# Side-chain preferences of an antibody Fv directed at Grainyhead-like protein 3

An aspartate, set beside a lysine in a surface loop, marks the site considered here on Grainyhead-like protein 3 from Percomorphaceae. All structures and binding effects described below are computed rather than measured, and may be mistaken.

Target sequence: MKRLYPDREQVSSAPSKHARREDPQRVLLYVRTHTEEVFDALMLSAPTLSGLRDAVSEKYGLQKDTIGKIYKKCKRGIFIHMDDNIIQHYTNQAAFLIEMSEVSNGQFQVTLIEV

Starting Fv: VH: EVQLVQSGAEVKKPGASVKVSCKASGYTFTDFYMYWVRQAPGQGLEWIGEIYPEDGSTNFNEKFKSRATLTVDTSTSTAYLELSSLRSEDTAVYYCARGPPYAYWGQGTLVTVSS VL: DIQMTQSPSSLSASVGDRVTITCKASQNVKYPVAWFQQKPGKAPKGLIRSTSTLRSGVPSRFSGSGSGTDFTLTISSLQPEDFATYYCQQSDLYTSTFGQGTKVEIK

The two are predicted to dock like this:
């Protein structure tokens, strides 16, 4: 059975004395699409591009291998590649507008737009 | 054009290991999952596992998890499958494939395990 | 893990026949299904992605449909080059699963 992250209902009230420091490294983002008014939580199982791809895949039903590069659009309109370094530096619940566009042959471009 | 070129056929004895290579060209190697699939004579397709070359993360079919190792060399754009403790039932054609999903396949590598 | 069960395991058909192959998942699939064709001695070839989208160069006589647990590949008028084995496939985040295959033979 694969472990499914990030479900807020998975936040256990039971104490765990075996928790490792890696558990606090999970990243929580808030995302919405253009048609949504309310942001949803997007919990990454790891602070990595792979973790972000998995979370986007699960939330929106896109197969993860159809997600091409993931971009961040900064407030000044500049596009940058999302990577592990950027993701690892999110210590706060950053909020993004998420845009998912099919670019060709079943490939999707995913862009996280700063709000 | 995307191409996946695999190493040549192998003959092995039970208990040995085999390492199959898959050299990729025509695309950015680190942007796509690489899958490994095998097919025993007269049988169907069986997924072995997958690797994301950017960070080396892997997922495996539980059947192979203890015996299979997936690696990549990003400097040569080459993926590798190593299968240890070979048995006669491991006789199969082994394929690499790139998403999405399984859009491009290698030519296959016949591995024969016999006494 | 989700199991994909194809029906039938094999069939005999004549050129011009309508052929329908089904693939049943053991539970509702969250992600789209793909279909592949394989001829003897060759690597599989993609036919359909995203449940119903034909891949480039695939003839329009092929079609796919389905949702939930039930998926179908249809060949509207079988041609001589269509005698092959067909596989359905789905993936979740951590596993990939193929159906056991359906061999389409000359009657």
């Amino acid at each position: 059975m694969k472990r499914l992250y990030p479900d807020r209902e998975q936040v256990s009230s039971a104490p765990s004395k075996h928790a490792r420091r890696e558990d606090p490294q999970r990243v929580l983002l808030y995302v919405r699409t253009h048609t949504e008014e309310v942001f949803d939580a997007l919990m990454l199982s790891a602070p990595t591009l792979s973790g972000l791809r998995d979370a986007v895949s699960e939330k929106y039903g896109l197969q993860k291998d159809t997600i091409g590069k993931i971009y961040k659009k900064c407030k000044r309109g500049i596009f940058i590649h999302m990577d592990d370094n950027i993701i690892q530096h999110y210590t706060n619940q950053a909020a993004f507008l998420i845009e998912m566009s099919e670019v060709s042959n079943g490939q999707f471009q995913v862009t996280l737009i700063e709000v | 054009e995307v191409q996946l070129v695999q190493s040549g056929a192998e003959v092995k004895k039970p208990g040995a290991s085999v390492k199959v290579s898959c050299k990729a060209s025509g695309y950015t190697f680190t942007d796509f999952y690489m899958y490994w699939v095998r097919q025993a004579p007269g049988q169907g397709l069986e997924w072995i596992g997958e690797i994301y070359p950017e960070d080396g993360s892997t997922n495996f079919n539980e059947k192979f998890k203890s015996r299979a190792t997936l690696t990549v060399d990003t400097s040569t754009s080459t993926a590798y499958l190593e299968l240890s403790s070979l048995r006669s039932e491991d006789t199969a054609v082994y394929y690499c494939a790139r998403g999405p999903p399984y859009a491009y396949w290698g030519q296959g590598t016949l591995v024969t395990v016999s006494s | 893990d989700i199991q994909m069960t194809q029906s039938p395991s094999s069939l005999s058909a004549s050129v011009g026949d309508r052929v329908t192959i089904t693939c049943k998942a053991s539970q509702n699939v969250k992600y789209p299904v793909a279909w592949f064709q394989q001829k003897p001695g060759k690597a599989p070839k993609g036919l359909i992605r995203s449940t119903s989208t034909l891949r480039s160069g695939v003839p329009s006589r092929f079609s796919g449909s389905g949702s939930g647990t039930d998926f179908t590949l249809t060949i509207s008028s079988l041609q001589p080059e269509d005698f092959a084995t067909y596989y359905c496939q789905q993936s979740d985040l951590y596993t990939s699963t193929f159906g056991q295959g359906t061999k389409v033979e000359i009657k």

Numbering runs sequentially along each chain; binder residues carry VH or VL, and target residues have no prefix. Initially the aspartate, D65, lies against VH Y33, VH Y35 and VH P100. Each round modifies the current lead, the best design so far.

## Round 1. VL L93W

VL L93, in CDR-L3, rests against helix residues D54 and E58 and hydrogen-bonds through its backbone to K64. In silico, VL L93W should sharply lower affinity, and it is discarded. No reliable binding mode emerges, perhaps because the indole is too bulky to fit between helix and loop.

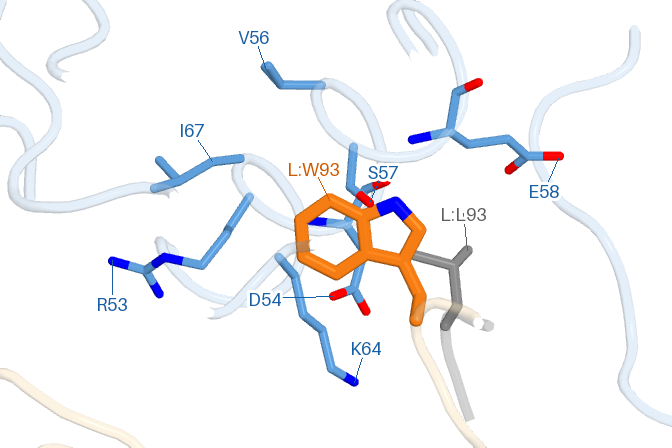
VL L93W on the earlier pose near D54, E58 and K64, with the old side chain gray, the new orange and target residues blue. Throughout, dashed lines are the polar contacts of just the one model drawn; the discussion ignores those that don't recur across predictions.

## Round 2. VH E50Y

VH E50, in CDR-H2, forms a salt bridge with K64. For the VH E50Y variant, we would expect stronger binding, and it becomes the current lead. The tyrosine lies against D65 and the pose shifts: VH Y33 now hydrogen-bonds to the backbone of K64 and I67, and the VH D31 backbone to Q107. These bonds plausibly outweigh the lost charge pair.

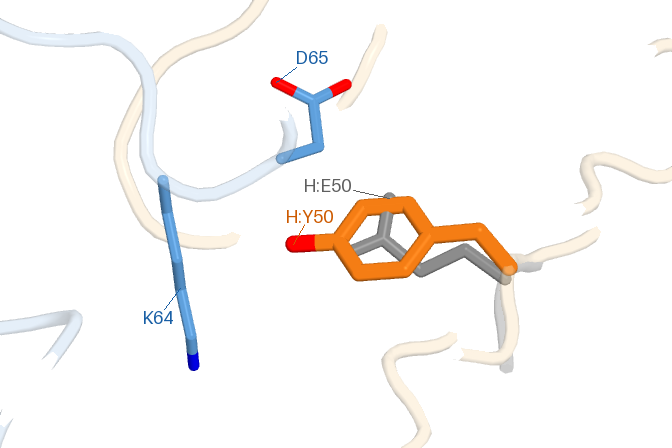
VH E50Y on the new pose, beside K64 and D65.

## Round 3. VH Y33D/D55Q and VL S91Q

VH Y33, in CDR-H1, holds the loop backbone and covers D65; VH D55, in CDR-H2, meets L49 and pairs with R53; VL S91, in CDR-L3, grazes Q63 and D65. After these substitutions, the Fv is predicted to bind far more loosely, and none is kept. The variant has no dependable pose. Losing both a ring and a salt bridge could explain this, though the effects cannot be separated.

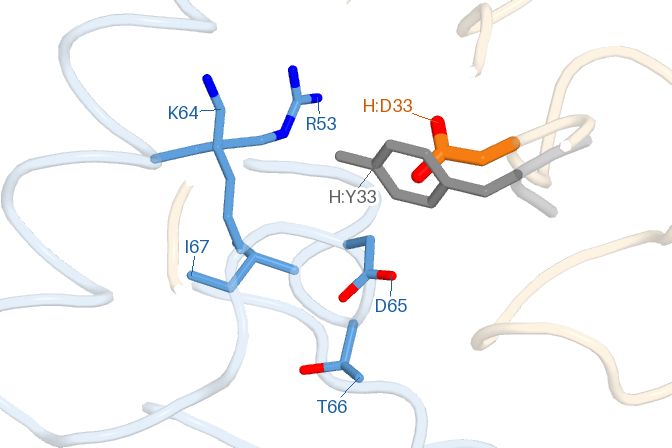
VH Y33D on the earlier pose, near K64, D65 and I67.

## Round 4. VL R49N

The framework residue VL R49 forms a salt bridge with E102 and leans on N105. In silico, VL R49N should lower affinity, so arginine stays. Asparagine makes no lasting contact, probably because the short, neutral amide lacks both the reach and the charge.

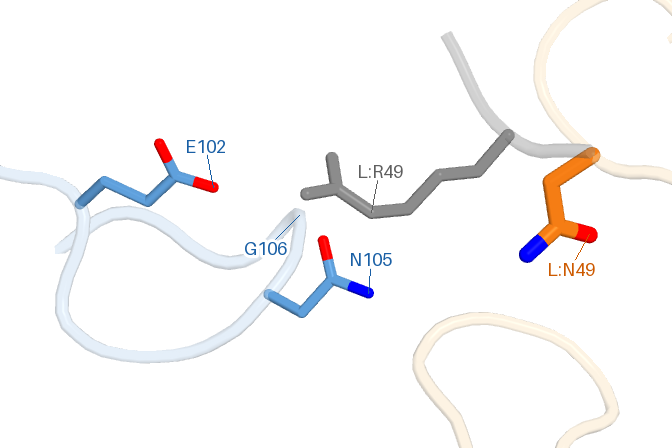
VL R49N with E102, N105 and G106.

## Round 5. VH P100T

In the current lead, VH P100 of CDR-H3 sits against G106 and Q107. For VH P100T, we would expect much weaker binding, and proline is retained. Threonine hydrogen-bonds to Q107 and the D65 backbone, but the backbone bonds gained in round 2 disappear. Proline's rigidity may hold CDR-H3 in a shape that lets neighbouring CDR-H1 seat properly.

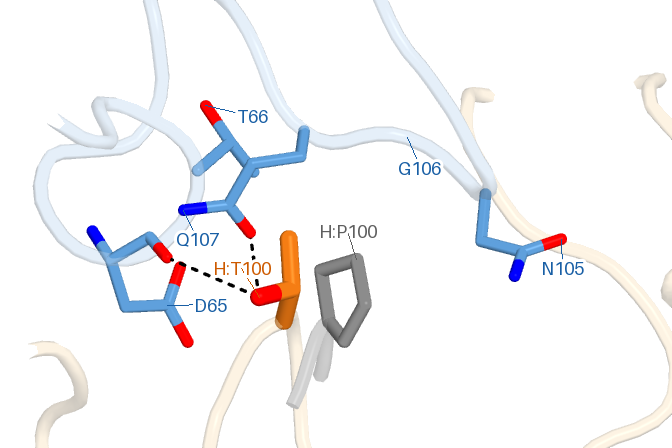
VH P100T with D65, G106 and Q107.

## Round 6. VH Y33W

VH Y33 covers D65 and bonds to the backbone of K64 and I67. After VH Y33W, the modelled Fv likely binds tighter, and it becomes the current lead. Tryptophan spans R53 and D65 and hydrogen-bonds to the backbone of D65 and I67, while VH S57 gains a bond to R53. The larger ring appears to add packing while preserving the hold on the backbone.

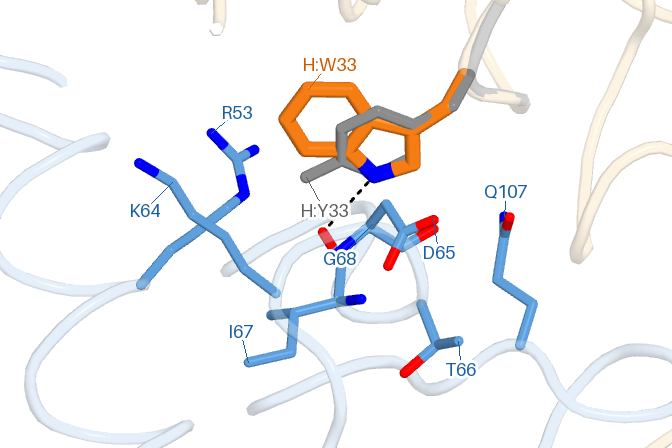
VH Y33W on the new pose, with R53, D65 and I67.

## Round 7. VH D31N

VH D31, in CDR-H1, pairs with K69 and bonds through its backbone to Q107. In silico, VH D31N should reduce affinity, and it is dropped. Both partners remain, but the salt bridge becomes a neutral hydrogen bond. Since the two side chains are nearly identical in size, charge probably makes the difference.

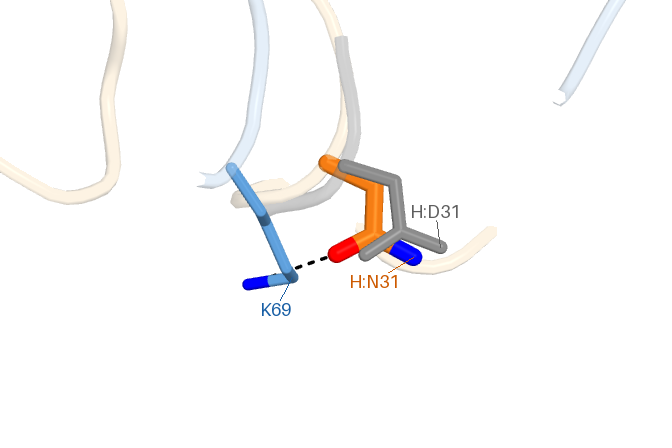
VH D31N beside K69.

## Round 8. VH W33N/Y52Q/N59D

VH W33 engages R53, D65 and I67. In CDR-H2, VH Y52 lies on G68 and bonds to the K69 backbone, while VH N59 only brushes K64. For this triple variant, we would expect binding far weaker than that of the current lead, which stands. No convincing pose is found. Small amides presumably cannot replace two aromatic surfaces, although no single substitution can be blamed.

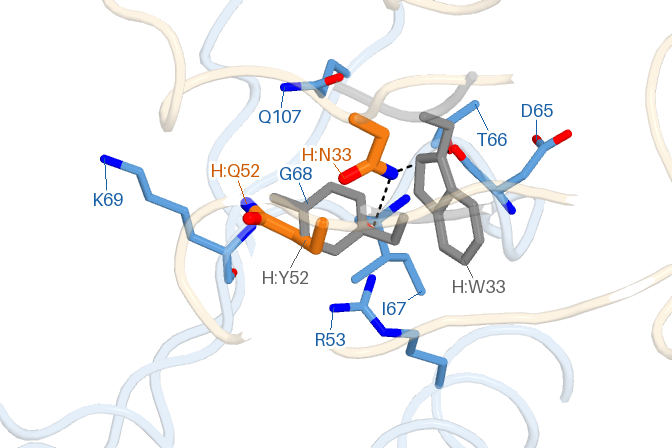
VH W33N/Y52Q with R53, D65, G68 and K69.

## Round 9. VH F32H/W33Y/Y50E

VH F32, in CDR-H1, touches S104 and Q107, while VH W33 and VH Y50 both meet D65. After VH F32H/W33Y/Y50E, predicted binding is much looser, and the variant is set aside. The pose shifts: histidine scarcely reaches Q107, tyrosine rests on K64 and D65 without backbone bonds, and glutamate pairs with K64 again. Reversing two earlier gains probably explains much of the loss; the histidine's share is unknown.

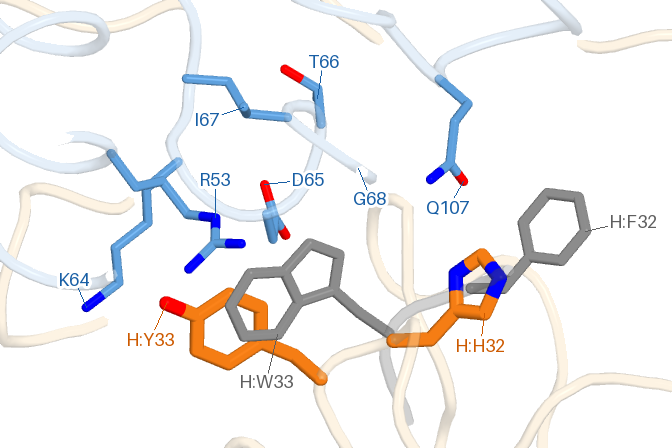
VH F32H/W33Y with K64, D65 and Q107.

## Round 10. VH P101Q and VL Y31G/D92N

VL Y31, in CDR-L1, hydrogen-bonds to S57 and lies along G61, L62 and Q63. VH P101, in CDR-H3, grazes D65, and VL D92, in CDR-L3, has no stable contact. In silico, these substitutions together should raise affinity, and all are carried forward.

The new residues themselves touch little: glycine and asparagine brush Q63, and glutamine finds no steady partner. The pose shifts, however, bringing VH W33 and VH Y50 against K64 and VH S57 to S50, while VL R49 loses its salt bridge. The gain may come from this reseating, but cannot be assigned to one substitution.

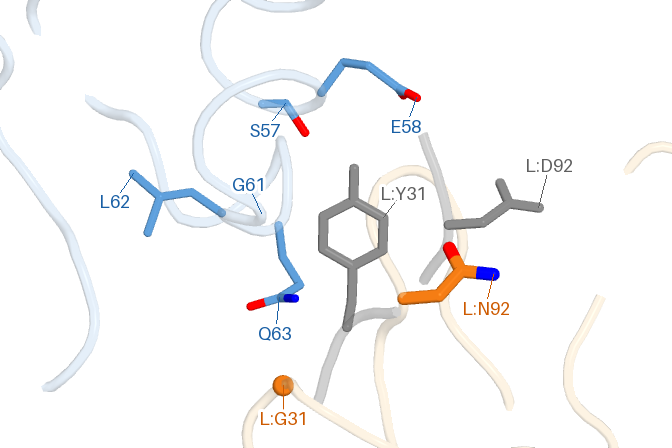
VL Y31G/D92N with S57, G61, L62 and Q63.

## Round 11. VL Y94R

VL Y94, in CDR-L3, contacts D54 and K64 and hydrogen-bonds to E58. For VL Y94R, we would expect binding on par with that of the current lead, which is kept. Arginine preserves the packing and forms salt bridges with D54 and E58. The cost of desolvating and ordering it may cancel that attraction.

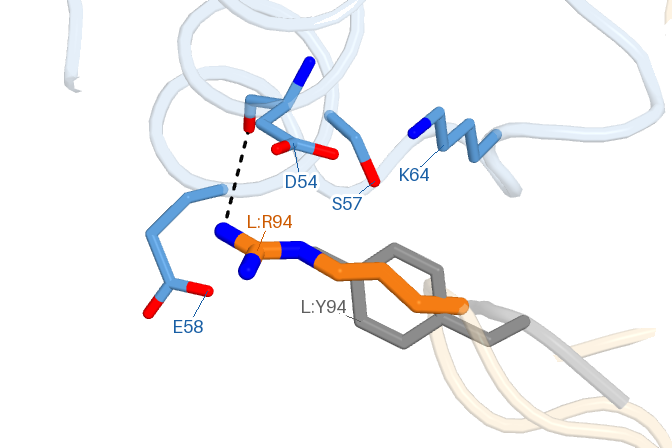
VL Y94R with D54, E58 and K64.

## Round 12. VH D55A

VH D55 touches L49 and forms a salt bridge with the helix residue R53. After VH D55A, the Fv is predicted to bind more loosely, so aspartate remains. Alanine still reaches L49, which points to the missing charge pair as the likely cause.

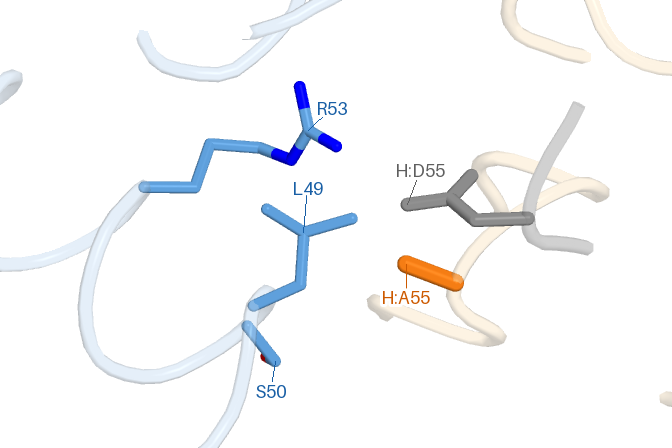
VH D55A with L49, S50 and R53.

## Round 13. VH Y52D

VH Y52 now lies across R53 and G68 and bonds to the K69 backbone. In silico, VH Y52D should greatly lower affinity, and it is rejected. The variant cannot be placed with confidence. Although two basic residues lie nearby, the position seems to need a ring's surface and reach more than a negative charge.

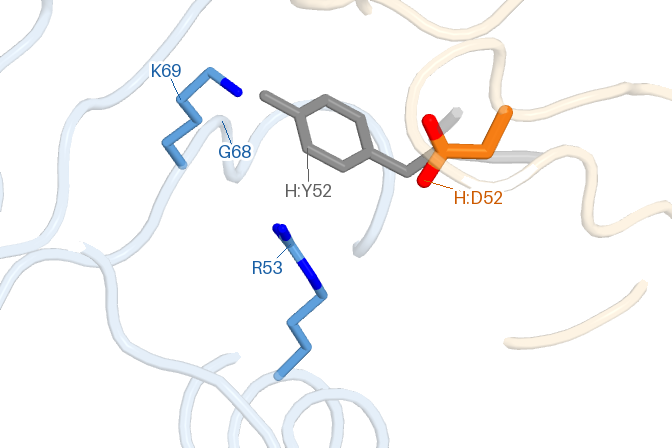
VH Y52D with R53, G68 and K69.

## Round 14. VL L93T

VL L93 now contacts S57, E58 and G61, and its backbone bonds to that of K64. For VL L93T, we would expect binding comparable to the current lead's, and leucine stays. Threonine keeps the S57 contact and the backbone bond. Together with round 1, this suggests that a compact fit matters more here than hydrophobic area.

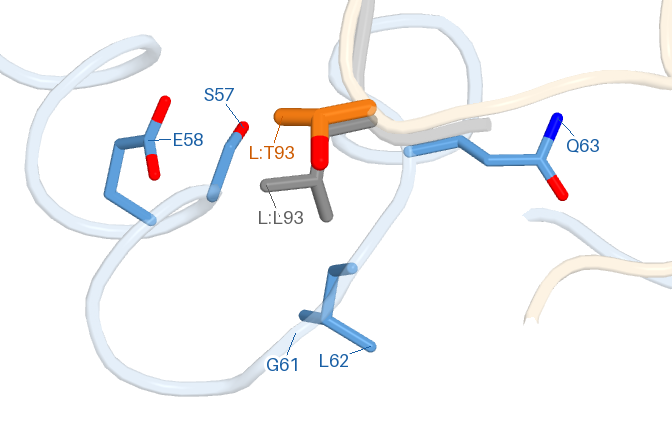
VL L93T with S57, E58 and G61.

## Round 15. VH W33Y

VH W33 covers R53, K64 and D65 and bonds to the backbone of D65 and I67. After VH W33Y, the modelled Fv likely binds less tightly, so tryptophan is retained. Tyrosine bonds to the backbone of K64 and I67 and touches D65 and I67, but does not pack against R53 or K64. As in round 6, the broader ring appears to matter.

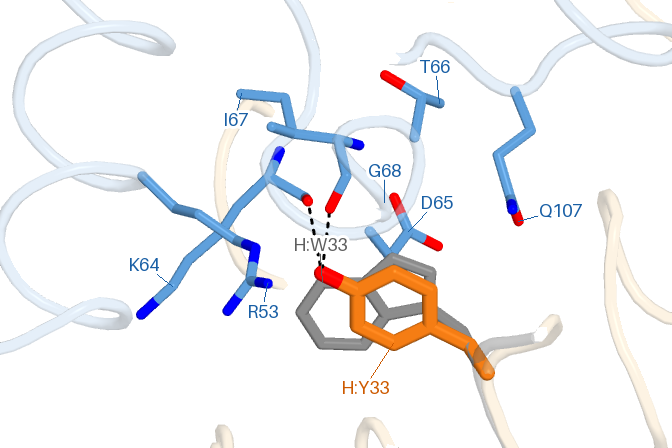
VH W33Y with R53, K64, D65 and I67.

## Round 16. VH G56R and VL G31Y/V33I

VL G31 just reaches Q63, while VH G56 in CDR-H2 and VL V33 in CDR-L1 make no persistent contact. In silico, the combination should leave affinity essentially unchanged, and it is not adopted. Arginine and isoleucine find no steady partners. Tyrosine recovers its contacts with S57, G61, L62 and Q63, but the pose shifts and VH W33 and VH Y50 lose their packing against K64. The two arrangements may trade VL contacts for VH contacts of similar worth.

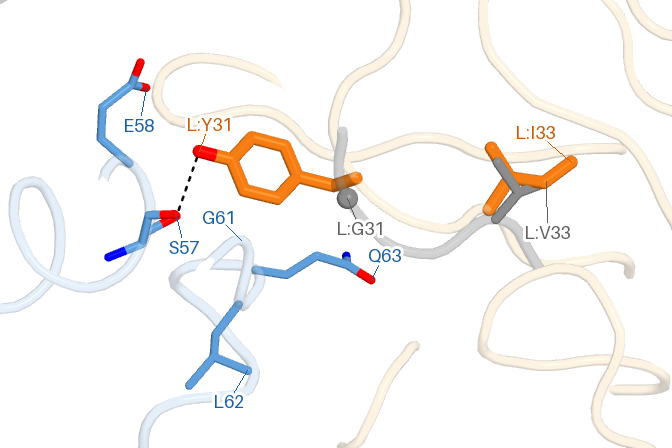
VL G31Y/V33I on the new pose, with S57, G61, L62 and Q63.

## The final design and the target's preferences

The best design is that of round 10, carrying VH Y33W/E50Y/P101Q and VL Y31G/D92N. Its interface is confidently modelled, and it is predicted to bind far more strongly than the starting Fv.

Final Fv: VH: EVQLVQSGAEVKKPGASVKVSCKASGYTFTDFWMYWVRQAPGQGLEWIGYIYPEDGSTNFNEKFKSRATLTVDTSTSTAYLELSSLRSEDTAVYYCARGPQYAYWGQGTLVTVSS VL: DIQMTQSPSSLSASVGDRVTITCKASQNVKGPVAWFQQKPGKAPKGLIRSTSTLRSGVPSRFSGSGSGTDFTLTISSLQPEDFATYYCQQSNLYTSTFGQGTKVEIK

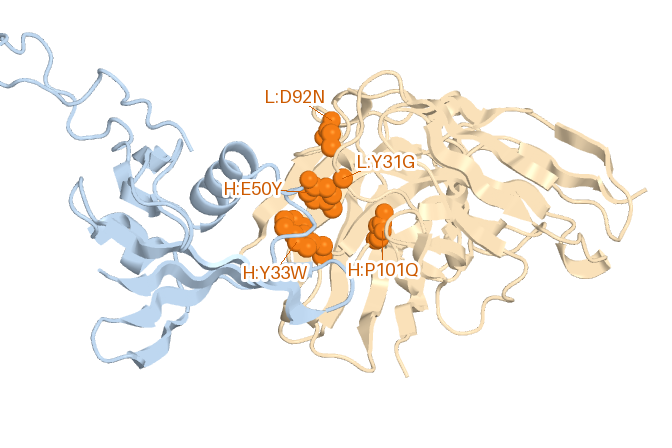
The final complex, with the target pale blue, the Fv pale orange and side chains that differ from the start as orange spheres.

The predictions favor an aromatic cluster over R53 and the loop from K64 to K69: tryptophan at VH 33 and tyrosines at VH 50 and VH 52, supplying broad packing and bonds to the target backbone. The unvaried VH Y35 also holds D65. Around this core, they favor aspartates at VH 31 and VH 55 facing K69 and R53, proline at VH 100, and arginine at VL 49 near N105.

Beside the helix there is more latitude, with VL 93 accepting leucine or threonine and VL 94 tyrosine or arginine. The predictions disfavor a bulky ring at VL 93, small polar replacements for the central aromatics, and neutralizing either flanking aspartate. Added polar contacts need not raise predicted affinity, especially when the hold on the loop backbone is lost in exchange.